Reworking a minibinder against a thiolase subunit

The surface covered by this binder, on the alpha subunit of 2-amino-4-ketopentanoate thiolase from Acetoanaerobium sticklandii, took in a stretch of beta strand, several loops carrying charged side chains, and a helix near the end of the chain. The binder was an 80-residue protein with three helices. Its first and third helices lay against the target, and the loop after the first ran alongside the strand.

Target sequence: MAKKGDWVLIHKIVLSPEERAPQVPDDTKKVPLEMWIKGYLNEDAQIGDQVSITTRTKRVEEGKLLEVNPYYTHDFGKFVPELLKISEQVREITFGGEGNE

Starting binder sequence: SPEEEAVEQFIKDILEDFRYGTKVNLPSSLYVSPEYIKKLTKDIRRIARKAVNGEKLSKAEIDLFLYSMAVLVKWLEENQ

Co-folded model of the target and the binder:
Amino acid sequence: MAKKGDWVLIHKIVLSPEERAPQVPDDTKKVPLEMWIKGYLNEDAQIGDQVSITTRTKRVEEGKLLEVNPYYTHDFGKFVPELLKISEQVREITFGGEGNE
Amino acid sequence: SPEEEAVEQFIKDILEDFRYGTKVNLPSSLYVSPEYIKKLTKDIRRIARKAVNGEKLSKAEIDLFLYSMAVLVKWLEENQ
Repeated sequence: MAKKGDWVLIHKIVLSPEERAPQVPDDTKKVPLEMWIKGYLNEDAQIGDQVSITTRTKRVEEGKLLEVNPYYTHDFGKFVPELLKISEQVREITFGGEGNE
Repeated sequence: SPEEEAVEQFIKDILEDFRYGTKVNLPSSLYVSPEYIKKLTKDIRRIARKAVNGEKLSKAEIDLFLYSMAVLVKWLEENQ
């Protein structure tokens, strides 16, 4: 029995292969788009139930409950430096440049 | 601008979710060039802008966004 507020893993199929975008590679579009999401359980449930969760970023997602208390996070000892490096790299890649003005 | 800040925040939130264990299925062997990453990030920004402006995303846009985010995360993890 999983309890409301538990950290859990859910799974869902987002798109069938027929719904895949032409822009994704051929190997990718031959399989469904599947998503695994971790978050906090919104109501008591059992493994296998369709459930609703709230992610760390406050998004509500729905899917089949697979696991309670999965691997919670990466190594905390490296957490801050890696986040800073990745965030800076993403900004440079996505927004292109210094970010002035 | 408030719009650009919202786009950046939307992308950052999705990246954080992927860092904490959210994932989508990708081919087991995937090599990407920096040029391919630049192309994917343009698609990410374009689609994120539609989302923050309240526009309805097509299934193809959802697919491309999630695929591109997942590839970007994988590439960043492999190149740190």

Each design added substitutions to the best binder so far, the incumbent, and was compared with it. All the structures and outcomes described here were computed predictions about the interface, and none was measured.

The first design changed Tyr20 to Gln and Lys23 to Arg, a pair predicted to be neutral for binding. Gln20 stayed against the target's Arg56 and traded Thr73 for Trp7. Arg23 kept the backbone hydrogen bond to target Trp36 but stopped packing against it, reaching Thr73 and His74 instead. The exchanges may have balanced out, and the starting binder remained the incumbent.

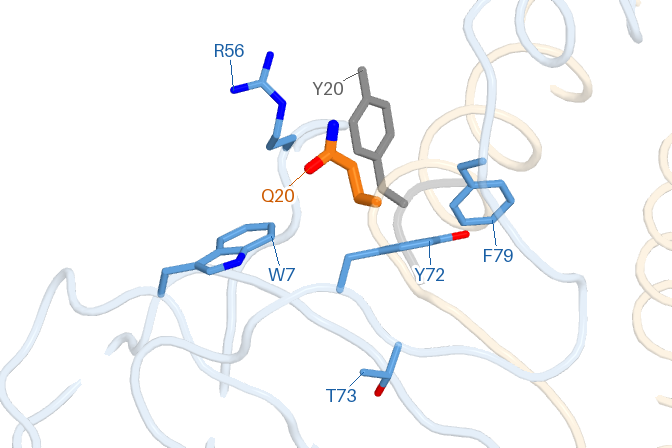
Tyr20 to Gln, with the old side chain in gray, the new one in orange, and target residues including Trp7, Arg56 and Thr73 in blue. Throughout, dashed lines are the polar contacts of just the one model drawn; the description keeps to bonds found in a majority of the models.

With Ala51 changed to Lys, predicted binding slightly surpassed that of the incumbent. Neither residue at this position in the second helix made a lasting contact with the target, and small shifts elsewhere offered no clear explanation. Lys51 was carried forward.

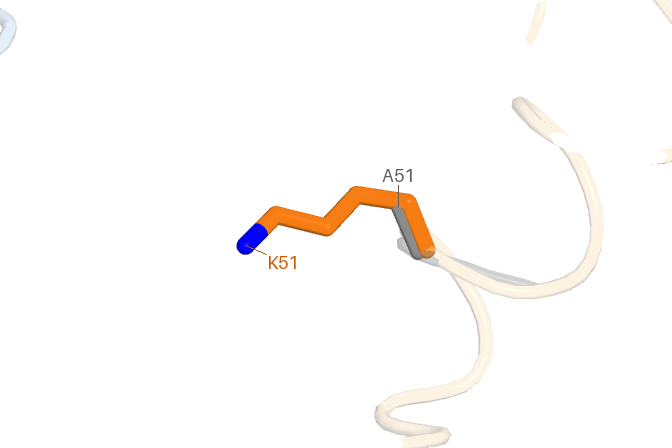
Ala51 to Lys, with no target residue near enough to be drawn.

Given Lys23 to His and Lys56 to Glu, modelled binding rose slightly. His23 preserved both the backbone hydrogen bond and the packing with target Trp36, while position 56, in another loop, had no steady partner before or after. The binder's Asp17 also gained a hydrogen bond to target Thr55. Neither substitution could be credited alone, and both were kept.

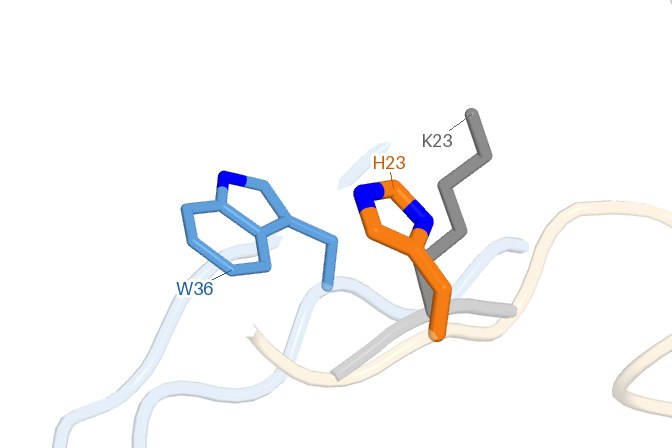
Lys23 to His beside the target's Trp36.

Changing Asn25 to Arg was predicted to be detrimental to binding. From the binder's first loop, Asn25 had hydrogen bonded to the backbone of target Pro32 and Glu34 and rested against Glu34 and Trp36. Arginine only grazed the latter pair, and the hydrogen bonds disappeared. A short amide can reach a neighbouring backbone in a way that the long, charged arginine probably could not. Asn25 stayed.

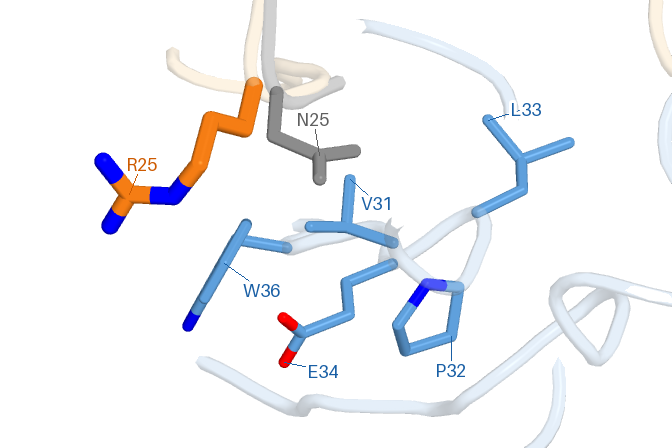
Asn25 to Arg near the target's Pro32, Glu34 and Trp36.

A design combining Glu55 to Lys, Ala70 to Gly and Trp75 to Tyr outdid the incumbent in computed binding. Position 55 lay in a loop and the others in the third helix, and none held a steady target contact on either side of the change. The contacts therefore did not explain the gain. All three substitutions entered the incumbent together.

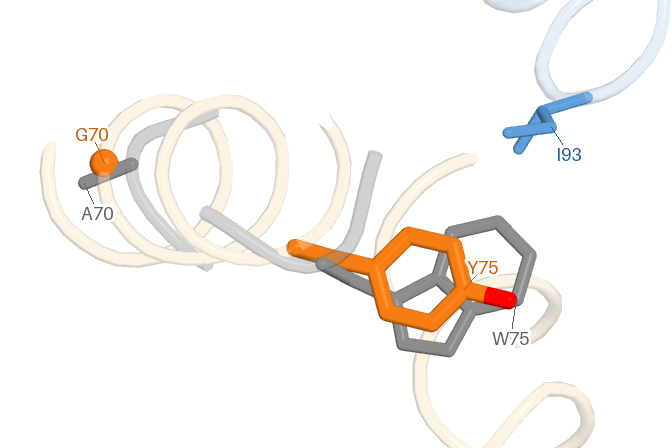
Trp75 to Tyr and Ala70 to Gly, shown with the target's Ile93.

When Ser1 became Asn, predicted binding stayed level. The binder's first residue had no lasting hold on the target in either form, and contacts gained elsewhere came with others lost. The substitution was not kept.

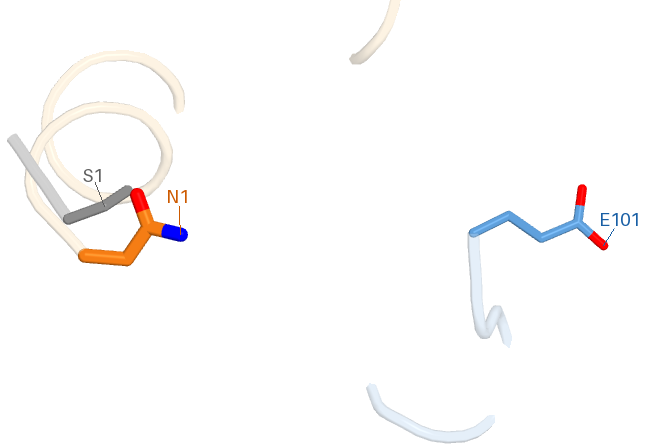
Ser1 to Asn, shown with the target's Glu101.

At the opposite end of the binder, Gln80 to Tyr was predicted to be neutral. Glutamine had only brushed the target's Glu82 and Ile86, whereas tyrosine settled against Glu82 and hydrogen bonded to His74. Chain ends are often mobile, which may be why these additions counted for little. The incumbent was unchanged.

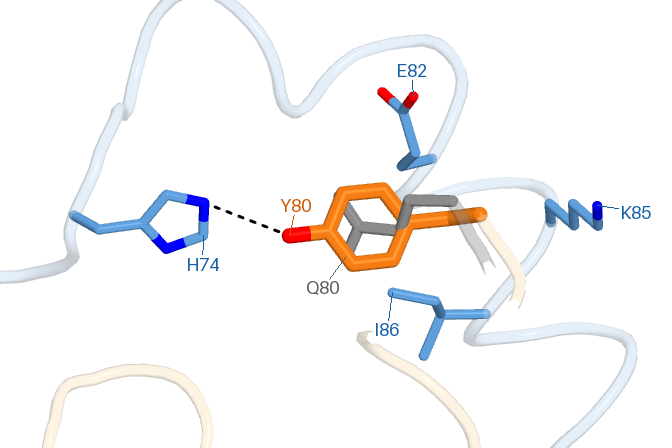
Gln80 to Tyr among the target's His74, Glu82, Lys85 and Ile86.

Modelled binding of the Arg19 to Gln design resembled that of the incumbent. In the first helix, arginine had leaned on target Phe79 and Ile86. Glutamine did the same, adding contact with Leu83 and a hydrogen bond to the backbone of Glu82. The positive charge seemed dispensable here, but with no clear gain, Arg19 remained.

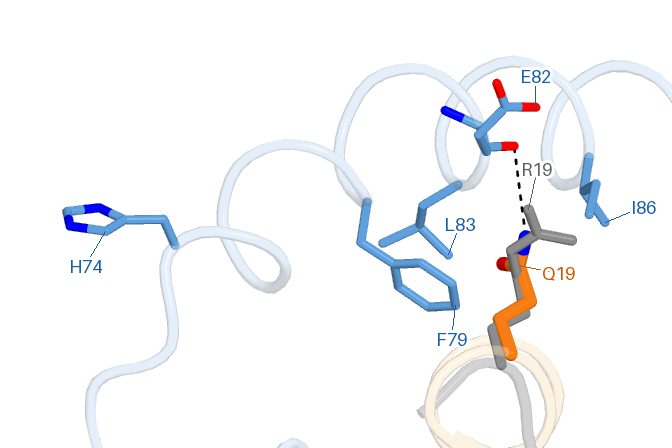
Arg19 to Gln near the target's Phe79, Glu82, Leu83 and Ile86.

With Leu66 changed to Asn, predicted binding dropped. Leucine had extended from the third helix onto the target's Leu33 and Met35, a hydrophobic patch on the strand. Asparagine touched only Met35. A polar amide gives up favorable interactions with water when it lies against such side chains, and it probably got little in return. Leu66 was retained.

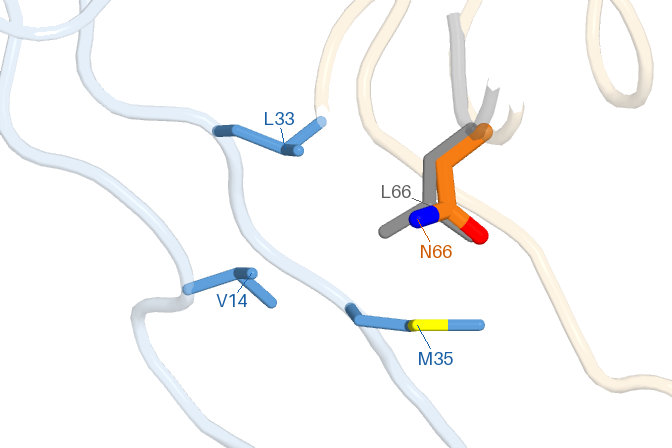
Leu66 to Asn, shown with the target's Val14, Leu33 and Met35.

Together, Lys12 to Ser and Gly21 to His were predicted to harm binding. Ser12 removed a positive charge from beside target Arg91. In the loop, where glycine had scarcely met the target, His21 made a backbone hydrogen bond with Lys38, lay against Lys38 and Thr55, and hydrogen bonded to Thr57. However, the binder's Asp13, Ile14 and Asp17 lost interactions with target Thr57, Arg59 and Thr55, respectively. The larger residue may have crowded the first helix, though the two substitutions were not tested apart. Both were discarded.

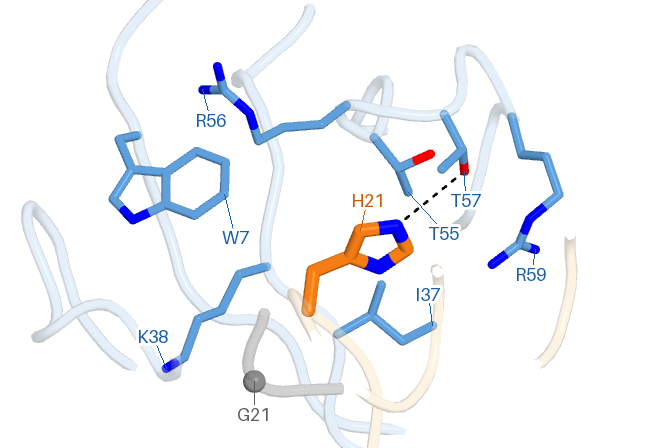
Gly21 to His near the target's Lys38, Thr55, Thr57 and Arg59.

The Ile14 to Trp design surpassed the incumbent in predicted binding. Both side chains reached from the first helix to target Arg59, but tryptophan offers a broad aromatic face that can attract an arginine's positive charge. Such a cation-pi interaction was a plausible reason for the gain. The binder's Thr22 also came into contact with target Met35. Trp14 was carried forward.

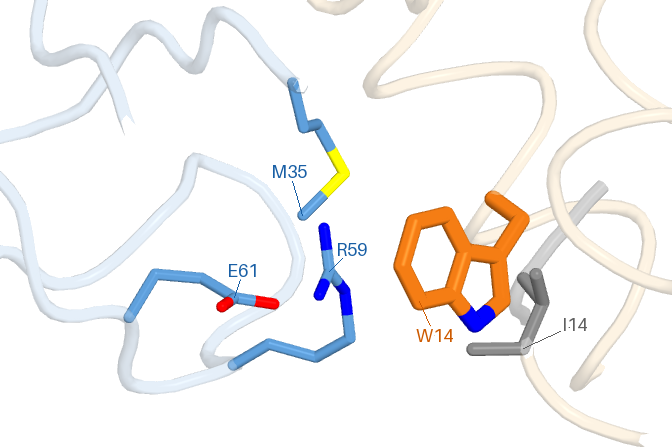
Ile14 to Trp, shown with the target's Met35, Arg59 and Glu61.

Given Tyr20 to Asp, computed binding held steady. Tyrosine had rested on target Arg56 and Tyr72. Aspartate gave up Tyr72, touched Trp7, and formed a salt bridge with Arg56 and a backbone hydrogen bond to Thr73. Meanwhile the binder's Glu16 lost its own salt bridge to Arg56, so one acid may simply have replaced another. Tyr20 stayed.

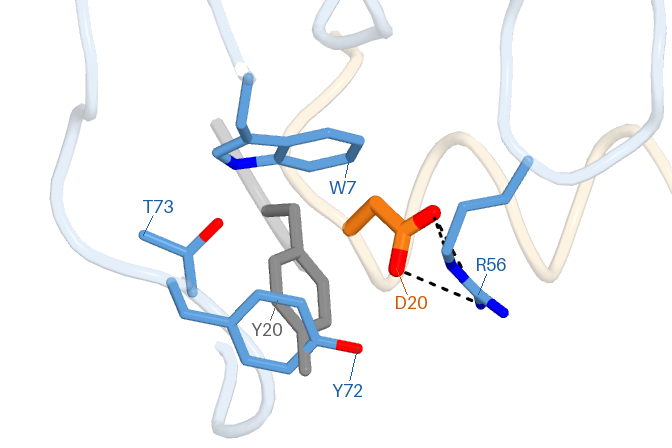
Tyr20 to Asp among the target's Trp7, Arg56, Tyr72 and Thr73.

Changing Asn25 to Tyr was predicted to make little difference to binding. The side-chain hydrogen bonds to the target backbone went, but the ring lay against target Val31 and Trp36, and the backbone pairing with Glu34 survived. Arginine had lost that pairing, which could explain why the two replacements fared differently. The incumbent kept Asn25.

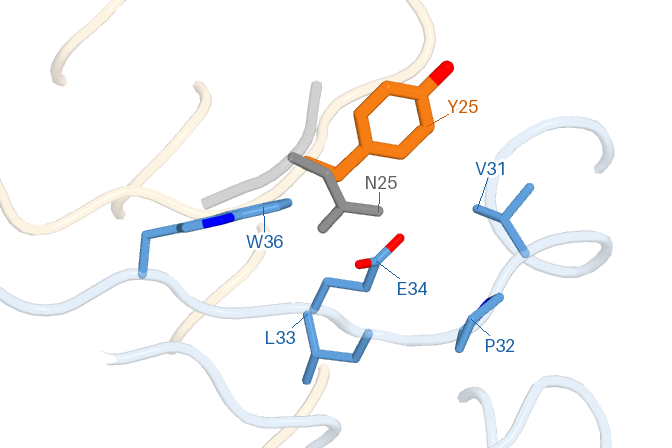
Asn25 to Tyr near the target's Val31, Glu34 and Trp36.

A design with Glu4 to Val and Tyr20 to Trp roughly matched the incumbent in modelled binding. Where glutamate had no steady partner, Val4 met the target's Arg91, Thr94 and Phe95. Trp20 kept target Arg56 and Tyr72, added His74 and Phe76, and paired its backbone with Thr73. The salt bridge from binder Glu16 to target Arg56 was lost again, perhaps offsetting the extra packing. Neither substitution was adopted.

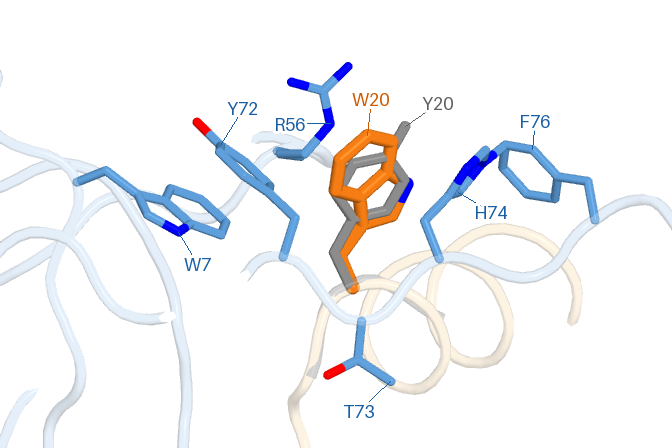
Tyr20 to Trp among the target's Arg56, Tyr72, Thr73, His74 and Phe76.

With Trp14 to Ile, His23 to Lys and Val73 to Ala, predicted binding fell. Ile14 still touched target Arg59 and Lys23 still held Trp36, but Ala73 in the third helix no longer reached target Phe76, and the binder shifted on the target. Losing the tryptophan probably contributed, given its earlier effect alone, though the share of each substitution was unknown. The incumbent stood.

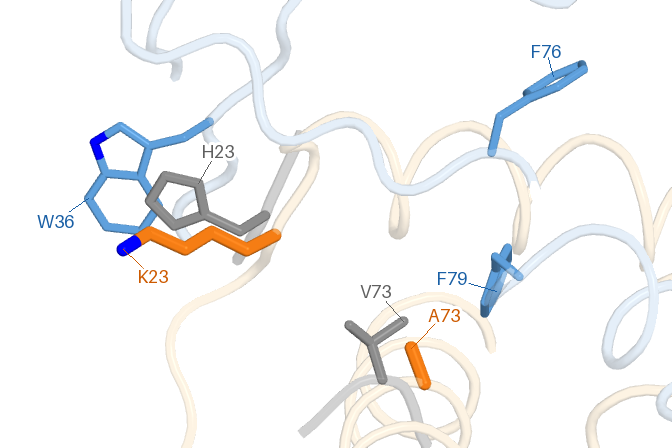
His23 to Lys and Val73 to Ala, shown with the target's Trp36, Phe76 and Phe79.

The combination of His23 to Lys, Val24 to Phe and Thr41 to Ile was predicted to be severely detrimental. Lys23 and Phe24 kept their predecessors' partners, and Ile41 in the second helix gained contact with target Ile93 and Thr94. Yet the binder moved, its Leu66 left target Met35, and its Glu16 lost the salt bridge to Arg56. Binder positions 24 and 66 shared the same hydrophobic patch, so phenylalanine may have been too bulky there, although no design isolated it. None of the three was kept.

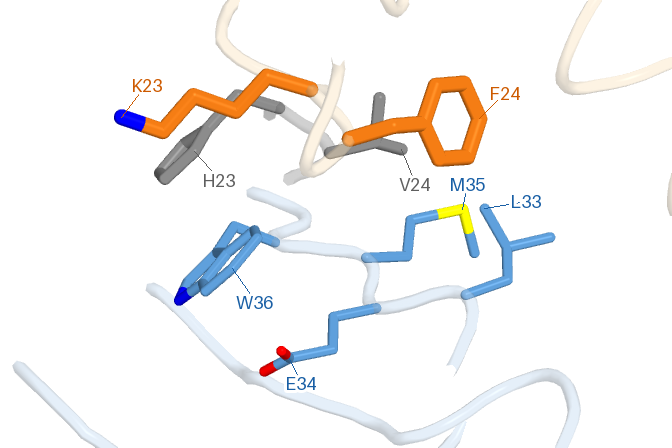
Val24 to Phe and His23 to Lys along the target's Leu33, Glu34, Met35 and Trp36.

Predicted binding of the Asp63 to Lys design trailed far behind that of the incumbent. From the third helix, aspartate had formed a salt bridge with target Arg20 and a hydrogen bond to the backbone of Ala21. Lysine lost both and placed a positive charge beside Arg20. The binder shifted, and the salt bridge from its Lys59 to target Glu19 also broke. Turning attraction into repulsion was the likely cause, and Asp63 stayed.

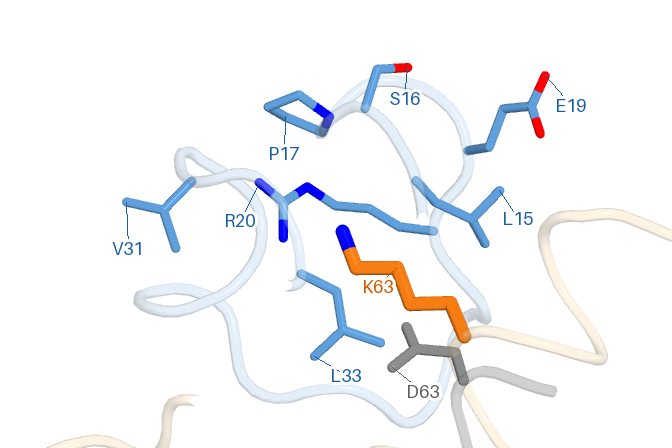
Asp63 to Lys near the target's Leu15, Glu19, Arg20 and Leu33.

The best design overall was the one that introduced Ile14 to Trp, which also carried Lys23 to His, Ala51 to Lys, Glu55 to Lys, Lys56 to Glu, Ala70 to Gly and Trp75 to Tyr. It was predicted to bind far better than the starting binder, and its interface was modelled with confidence.

Final binder sequence: SPEEEAVEQFIKDWLEDFRYGTHVNLPSSLYVSPEYIKKLTKDIRRIARKKVNGKELSKAEIDLFLYSMGVLVKYLEENQ

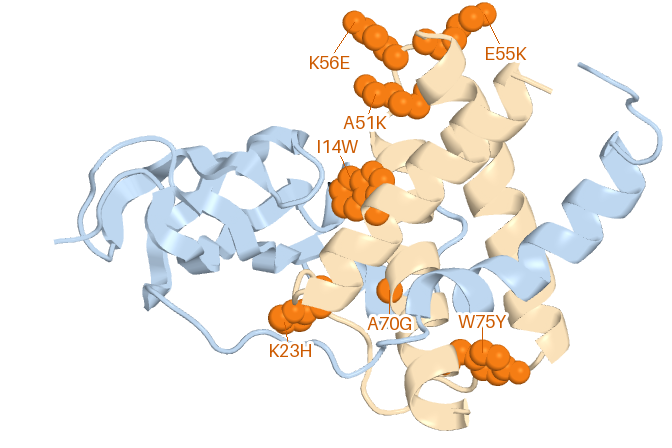
The final complex, with the target in pale blue, the binder in pale orange, and side chains that differ from the start as orange spheres.

For this target, the predictions favored a binder anchored by its first helix, the following loop and its third helix. In the first helix, they preferred tryptophan to isoleucine at position 14, against target Arg59. The acids Glu16 and Asp17 paired with target Arg56 and Arg59, though neither was itself varied. In the loop, they favored backbone pairing from positions 23 and 25 to target Trp36 and Glu34, with asparagine or tyrosine acceptable at 25 and, more tentatively, a compact hydrophobic residue at 24. In the third helix, they favored an acid at 63 facing target Arg20 and a hydrophobic side chain at 66 covering Leu33 and Met35.

The predictions argued against a positive charge at binder position 63, a polar residue at 66 and arginine at 25. Added bulk at 21 or 24 was also suspect, though tested only in combination. Extra contacts at 4, 19, 20 and 80 brought no clear predicted benefit, while some gains came from positions with no steady target contact at all. On the whole, the predictions favored preserving the charge pairs, the strand pairing and the hydrophobic patch over simply touching more of the target.